# Side-chain replacements in a nanobody against a DUF4272 domain-containing protein

The surface covered by this binder was a largely helical patch, with adjoining loops, on a DUF4272 domain-containing protein from Gammaproteobacteria. The binder was a 123-residue nanobody with three binding loops, CDR1, CDR2 and CDR3.

Target sequence: MDYQIIRKNHVAALADDGFKVSPGLPLSHEKQPVWQLRSREEIAARLFALDALITWVLMTEENAPSERIRGYVARNHLRDYMTEQERCIMDFQRESAAHWHTSTIGWRLENMWALAWVLGFEMKPQVNIGQLPDSITQAMIFEFLPGLNASIQDLLEQHKSRSFEEVAELEDLFYCAHNAVRSAQNGGDTVPEHYDPIVDGGTIHERRHSLTWCLSPGVSWEETNLRT

Starting nanobody: QLQLQESGPGLVKPSETLSLTCTVSGGSVLGFGVSWGWIRQPPGKGLEWIGDIYISGVTKYNPSLENRVTISVDTSKNQFSLKLSSVTAADTAVYYCARRRLDREGRSRIDVRGQGTLVTVSS

Predicted starting complex, target first:
């Protein structure tokens, strides 16, 4: 990969969209001890873990019975791919999990979009649209993911994952966009006029988190370096 | 583009239940990262928040109204609704349905609002 050409193209494309990237922004991988794509199995397990978490908090017992969700988690060993906080949420009764986490848990869908794309989902994460559209959520959850009775292998048999080069290229785009968003959060005029640097910019953070994590084997989700 | 439209009777008798429906078009009521709500504006007064519902079924109501209010969602019709029981003349207002967008900390802002519908409580 020619990272200098890729970066130059991304800075230009972002500028055309109204995002201003800092001059001299380093390459994202320069501070990472390892820069290579995680296994498809590990990425799928994280995606399934987030799917279980979203479903636990947001779906009703009637539409997604608790025992079906627990079976999905157990069958795929998903607790090992949850953070401590996420495991705590899963340990709440459904009603309590919904009460405390309904208003914020939907941000995990932004993580899921990038993970799904890495695993072969056709809809590529974008930088300039703000929160993920409902149509993409529906396609990801009900068409791409194989459902709560499935295994990780069911997903992996049906789709071809993106290459390291494809993932690294998209990660650089989101790293650059993330820099522009943080500058705007600090008062800069570095995002488009109608782009909310907190609400829309939060989507950049979450999508980038997934992409950087996929390229940082051995680094935990919480310790993923998201500095720009 | 997402649009919201209120519907329901414009006249309700005192002590009866005010019932309104909001029809969502150009999008789905099943959206994540949003909540669906009702606000009202009595004549000559400011906007008053009534309550919101999330796709999970969780509701959050204005404490001054919570004993009389029910908000529900009908996913099959792509609608959500308001019921306000035991109405009095003080409940006469323009009623609006709205979608709220949520940030990562759970703070919200209205990003789409209906045109509003006047409900008069009168004998």
């Amino acid at each position: 990969m020619d990272y200098q050409i890729i970066r130059k193209n991304h800075v230009a494309a972002l500028a055309d969209d109204g995002f201003k990237v800092s001059p001299g922004l380093p390459l994202s991988h320069e501070k990472q001890p390892v820069w290579q794509l995680r296994s498809r199995e590990e990425i799928a397990a994280r995606l399934f873990a987030l799917d279980a978490l979203i479903t636990w908090v947001l779906m009703t017992e009637e539409n997604a019975p608790s025992e079906r969700i627990r079976g999905y988690v157990a069958r795929n060993h998903l607790r090992d791919y949850m953070t401590e906080q996420e495991r705590c949420i899963m340990d709440f009764q459904r009603e309590s999990a919904a009460h405390w986490h309904t208003s914020t848990i939907g941000w995990r869908l932004e993580n899921m979009w990038a993970l799904a794309w890495v695993l072969g989902f056709e809809m590529k994460p974008q930088v300039n649209i703000g929160q993920l559209p409902d149509s993409i959520t529906q396609a990801m959850i009900f068409e791409f993911l194989p459902g709560l009775n499935a295994s990780i292998q069911d997903l992996l048999e049906q789709h071809k994952s993106r290459s390291f080069e494809e993932v690294a290229e998209l990660e650089d785009l989101f790293y650059c966009a993330h820099n522009a968003v943080r500058s705007a959060q600090n008062g800069g005029d570095t995002v488009p006029e109608h782009y909310d640097p907190i609400v829309d910019g939060g989507t950049i953070h979450e999508r980038r988190h997934s992409l950087t994590w996929c390229l940082s084997p051995g680094v935990s989700w919480e310790e993923t370096n998201l500095r720009t | 583009q997402l649009q919201l439209q209120e519907s329901g009777p414009g006249l309700v008798k005192p002590s009866e239940t005010l019932s309104l429906t909001c029809t969502v078009s150009g999008g789905s009521v099943l959206g994540f990262g949003v909540s669906w709500g009702w606000i009202r504006q009595p004549p000559g007064k400011g906007l008053e928040w009534i309550g919101d519902i999330y796709i999970s079924g969780v509701t959050k109501y204005n404490p001054s109204l919570e004993n009389r209010v029910t908000i529900s969602v009908d996913t099959s019709k792509n609608q959500f609704s308001l019921k306000l029981s035991s109405v009095t003349a003080a409940d006469t207002a323009v009623y609006y349905c709205a979608r709220r967008r949520l940030d990562r900390e759970g703070r919200s802002r209205i990003d789409v609002r209906g045109q509003g519908t006047l409900v008069t409580v009168s004998s």

All structures and all effects on binding were computed rather than measured. Each variant was made from the best design so far and compared with it, beginning with the starting nanobody, which could not be placed reliably on the target.

## F32D

With F32D in place, predicted binding was weaker than for the starting design. This CDR1 replacement exchanged an aromatic ring for a short, negatively charged side chain. Neither version had a dependable placement, so contacts could not explain the decline, and Phe32 stayed.

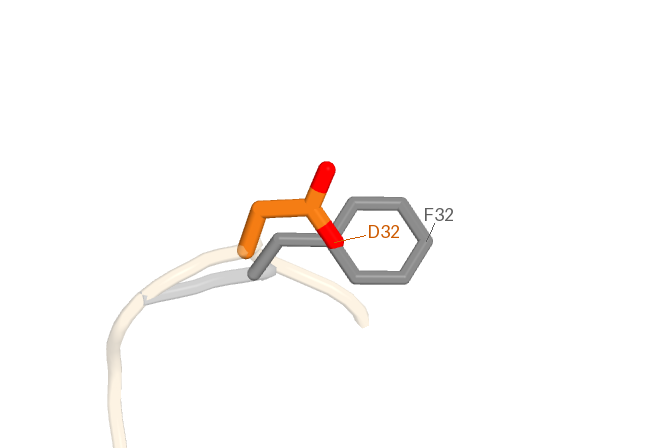
Close-up of F32D with the old binder laid onto the new pose, the old side chain gray and the new one orange; target residues, otherwise blue, are too distant to be drawn. Only one of the repeated predictions is pictured each time, with dashes for its possible hydrogen bonds; only those that persist from model to model count as bonds in the text.

## R104G

With R104G, the nanobody appeared in the prediction to underperform the starting design. Glycine removed a long, positive side chain from CDR3 and may have loosened the loop, but the docking remained too uncertain to identify a lost interaction. Arg104 was retained.

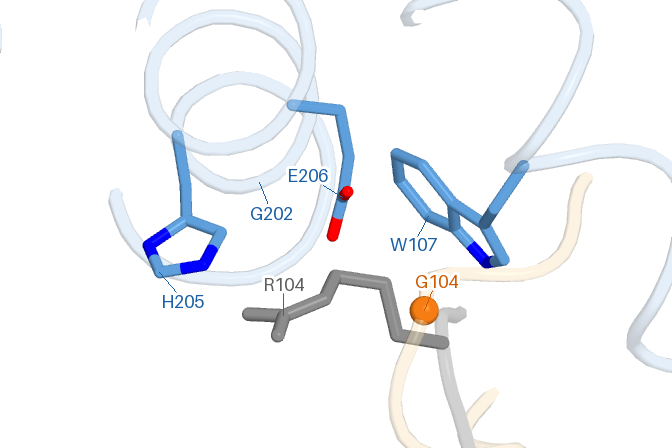
Close-up of R104G with target residues Trp107, Gly202, His205 and Glu206.

## S56D

The expected effect of S56D on affinity was detrimental. A small, neutral hydroxyl group in CDR2 gave way to a charged carboxylate, which is generally costly to bury. Without a trustworthy complex the cause stayed open, and Ser56 was kept.

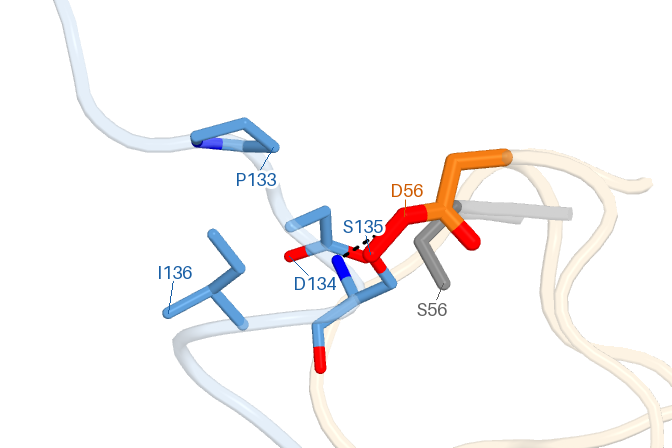
Close-up of S56D, the old binder laid onto the new pose, with target residues Pro133, Asp134, Ser135 and Ile136.

## F32Y

Introduced into this binder, F32Y was a large improvement for predicted binding. The nanobody now had a defined position, with Tyr32 of CDR1 lying against target Gly106, Leu109, Glu110 and Leu132 and hydrogen bonding to Glu110. Tyrosine keeps the ring of phenylalanine and adds a hydroxyl, which may have suited this mixed nonpolar and acidic patch. This variant became the best design so far.

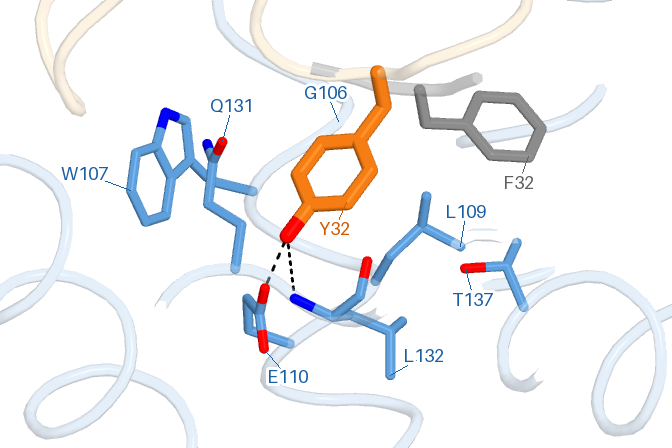
Close-up of F32Y with target residues including Gly106, Leu109, Glu110 and Leu132.

## R101Y

With R101Y applied, binding was predicted to be roughly maintained. Arg101 in CDR3 had touched target Gln131 and Val199, with a hydrogen bond to Gln131 and a salt bridge to Asp200. Tyrosine kept only the Val199 contact. Either the polar interactions added little or the ring's packing offset their loss. With no clear gain, Arg101 remained.

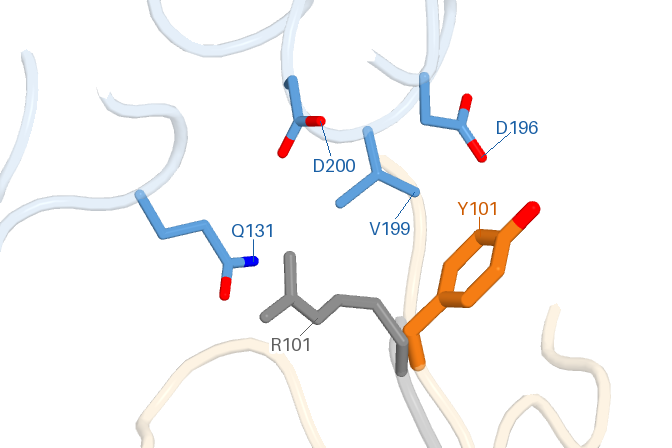
Close-up of R101Y with target residues Gln131, Asp196, Val199 and Asp200.

## Y32K/K60T

With Y32K/K60T in place, computed binding was far weaker than for the best design so far. The nanobody no longer settled into a reliable position. In CDR1, Tyr32 had supplied packing and the hydrogen bond to target Glu110, whereas Lys60 in CDR2 had only grazed target His99. Losing the tyrosine was therefore the likelier cause, although the replacements were not separated. Both were dropped.

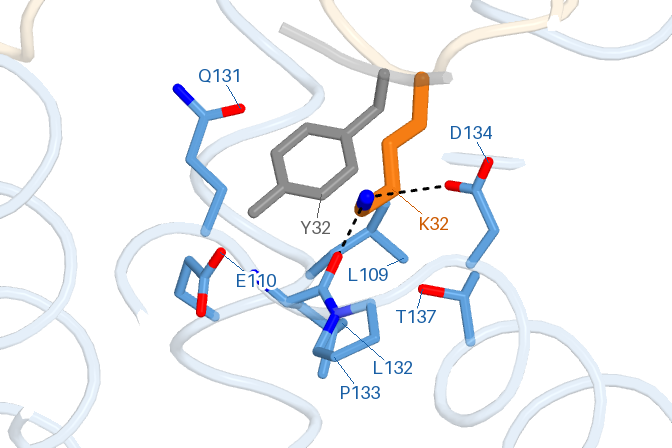
Close-up of Y32K with target residues including Leu109, Glu110, Leu132 and Thr137.

## G33L

Carrying G33L, the nanobody was predicted to outbind the best design so far by a wide margin. Gly33 in CDR1 had scarcely reached target Gln131, while leucine nestled against target Gly106, Trp107, Glu110 and Gln131. Its branched, nonpolar side chain probably filled space that glycine had left empty, burying more surface without adding a charge. G33L was carried forward alongside F32Y.

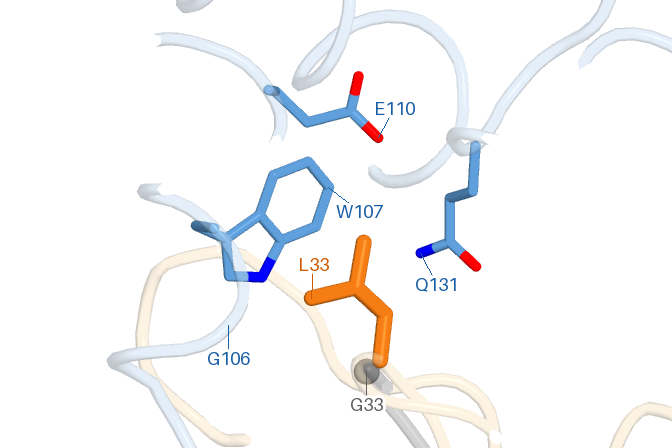
Close-up of G33L with target residues Gly106, Trp107, Glu110 and Gln131.

## W36N/S108G

The modelled effect of W36N/S108G on affinity was beneficial. Neither binder position, 36 in CDR1 or 108 in CDR3, made a lasting target contact before or after, so contacts did not explain the gain. The smaller residues may have let the loops settle differently, but neither could be credited alone. Both joined the best design so far.

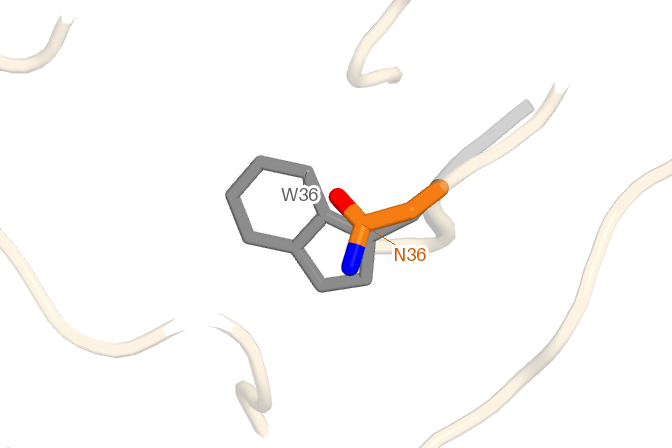
Close-up of W36N, with no target residue near enough to be drawn.

## G106H/R109F

Introduced into CDR3, G106H/R109F was a severe setback for predicted binding. The binder's Gly106 had brushed target Ser103 and Thr104, and histidine now rested against Thr104. Replacing Arg109 traded a salt bridge with target Asp196 for packing against target Val199. The binder's Arg104 also lost its contact with target Gly202, suggesting a wider disturbance of the loop. Neither replacement was kept.

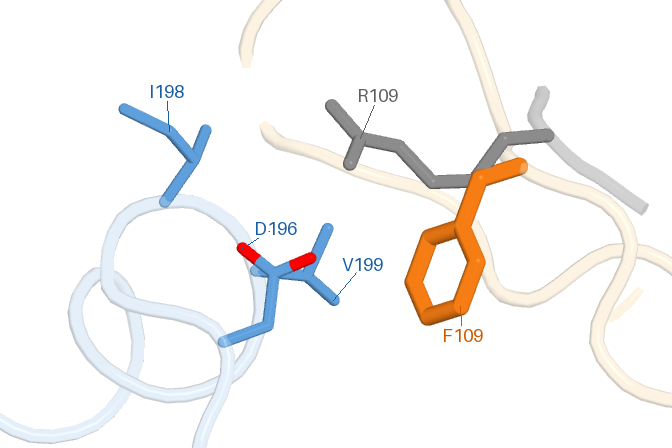
Close-up of R109F with target residues Asp196, Ile198 and Val199.

## G106H

With G106H applied alone, binding was expected to be greatly reduced. Histidine made no persistent target contact where glycine had lightly touched target Ser103 and Thr104. Glycine allows backbone turns that other residues resist, so CDR3 may have depended on its flexibility or small size. G106H could thus have accounted for the preceding result, leaving the effect of R109F unknown. The glycine stayed.

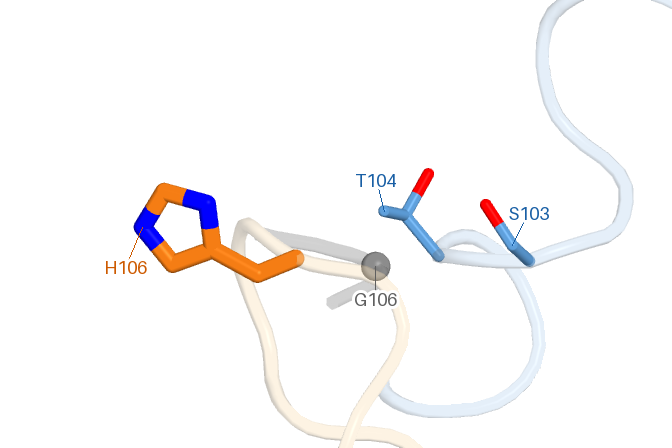
Close-up of G106H with target residues Ser103 and Thr104.

## Y54F/S56E

With Y54F/S56E in place, modelled binding was much weaker than for the best design so far. In CDR2, Phe54 preserved the tyrosine's packing against target Thr102 and Ser103. Glu56 still touched target Leu58 but lacked the serine's hydrogen bond to Thr102. In CDR3, the binder's Leu102 lost its backbone hydrogen bonds to target Trp107 and Gln131.

Together with S56D, this suggested that an acidic side chain suited binder position 56 poorly, although Y54F might have contributed. The pair was discarded.

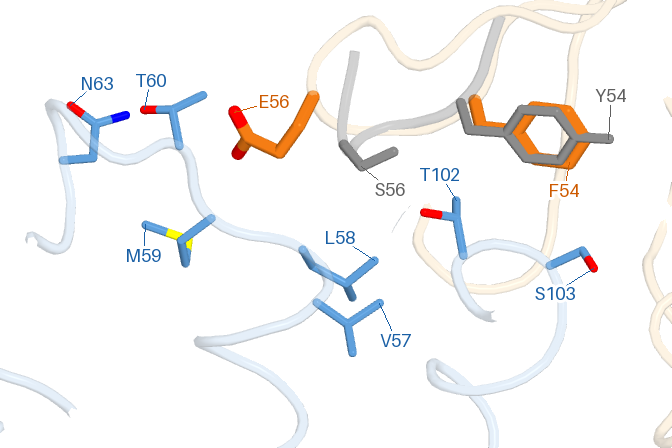
Close-up of Y54F/S56E with target residues including Val57, Leu58, Thr102 and Ser103.

## I55F/R104Y

With I55F/R104Y, the nanobody appeared to fall short of the best design so far in computed binding. In CDR2, Phe55 kept the isoleucine's contact with target Leu58 and added Met59, while the binder's Tyr32 newly reached target Ile54.

In CDR3, however, Arg104 had lain against target Trp107, Gly202, His205 and Glu206, with a hydrogen bond to His205 and a salt bridge to Glu206. Tyrosine merely skimmed target Thr104 and Trp107. Losing that network probably outweighed the added packing, and neither replacement was adopted.

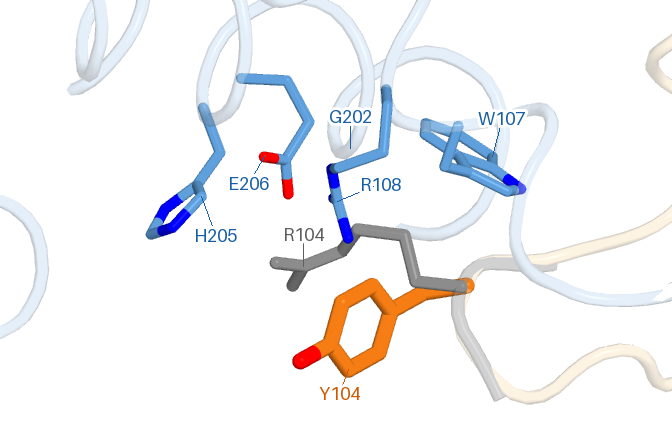
Close-up of R104Y with target residues Trp107, Arg108, Gly202, His205 and Glu206.

## I55Y/R101T

For predicted affinity, I55Y/R101T was detrimental. Tyr55 extended the packing from target Leu58 to Met59. Thr101 lost the arginine's salt bridge to target Asp200 and made only glancing contact with Gln131 and Val199. Since R101Y had been tolerated without that bridge, reaching Val199 may have mattered more than charge. An aromatic ring at binder position 55 could also have been unfavorable. Both replacements were set aside.

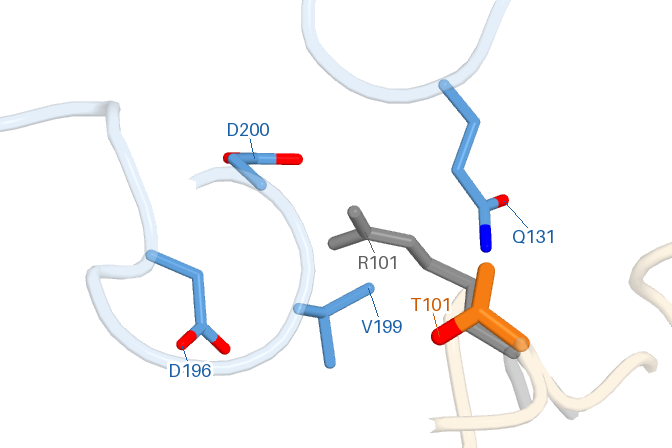
Close-up of R101T with target residues Gln131, Asp196, Val199 and Asp200.

## Y32M

Introduced into this binder, Y32M was an essentially neutral change for predicted binding. By this stage Tyr32 lay against target Leu58, Leu109 and Thr137, without its earlier hydrogen bond. Methionine reached target Ile54, Leu58 and Leu109, and its flexible, nonpolar chain apparently served about as well. These contacts left unexplained why phenylalanine, also nonpolar, had fared so much worse than tyrosine in the starting sequence. Tyr32 was kept.

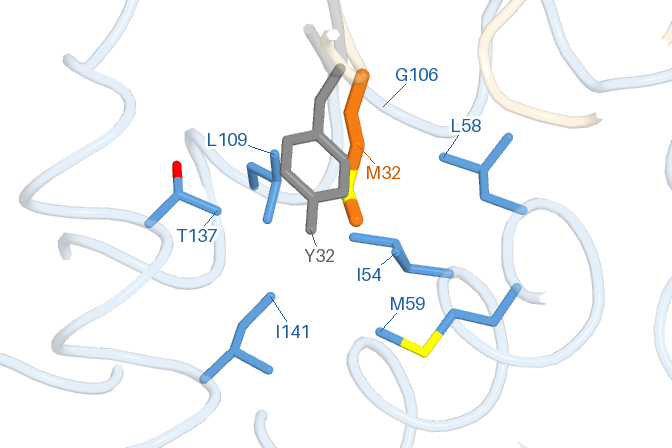
Close-up of Y32M with target residues including Ile54, Leu58, Leu109 and Thr137.

## The resulting design

The overall best design carried F32Y/G33L/W36N/S108G. It was predicted to bind far better than the starting nanobody, through a confidently modelled interface.

Final sequence: QLQLQESGPGLVKPSETLSLTCTVSGGSVLGYLVSNGWIRQPPGKGLEWIGDIYISGVTKYNPSLENRVTISVDTSKNQFSLKLSSVTAADTAVYYCARRRLDREGRGRIDVRGQGTLVTVSS

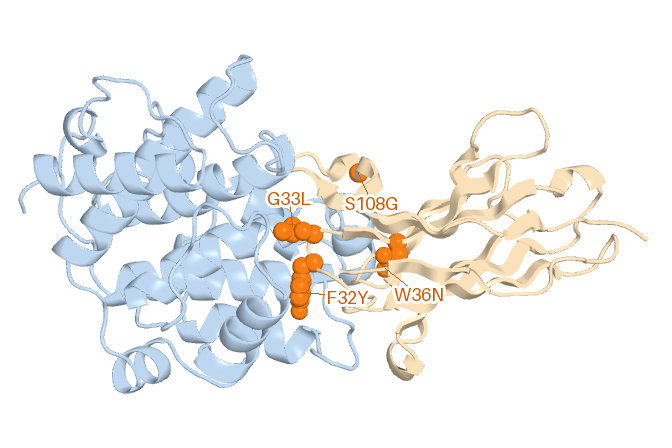
The whole final complex, with the target pale blue, the binder pale orange and the side chains that differ from the start as orange spheres.

## What this target wanted from a binder

In CDR1, the predictions favored leucine at position 33, against target Trp107 and its neighbors, and tyrosine at 32 beside target Leu109, with methionine a comparable alternative in the final sequence. In CDR2, the preferred design placed Tyr54, Ser56 and Val58 around target Thr102, with the serine hydrogen bonding to it, and nonpolar Ile55 against target Leu58.

In CDR3, Leu102 and Asp103 made backbone hydrogen bonds to target Trp107, while Arg101, Arg104 and Arg109 paired with target Asp200, Glu206 and Asp196, respectively. Arginine looked worth preserving at 104, whereas 101 also accepted tyrosine. Asn36 and Gly108 of the binder were favored as a pair despite making no lasting target contact.

The predictions argued against histidine in place of the binder's Gly106. More tentatively, since the evidence came from paired replacements or uncertain placements, they disfavored charge at binder position 32, acidic side chains at 56 and aromatic rings at 55.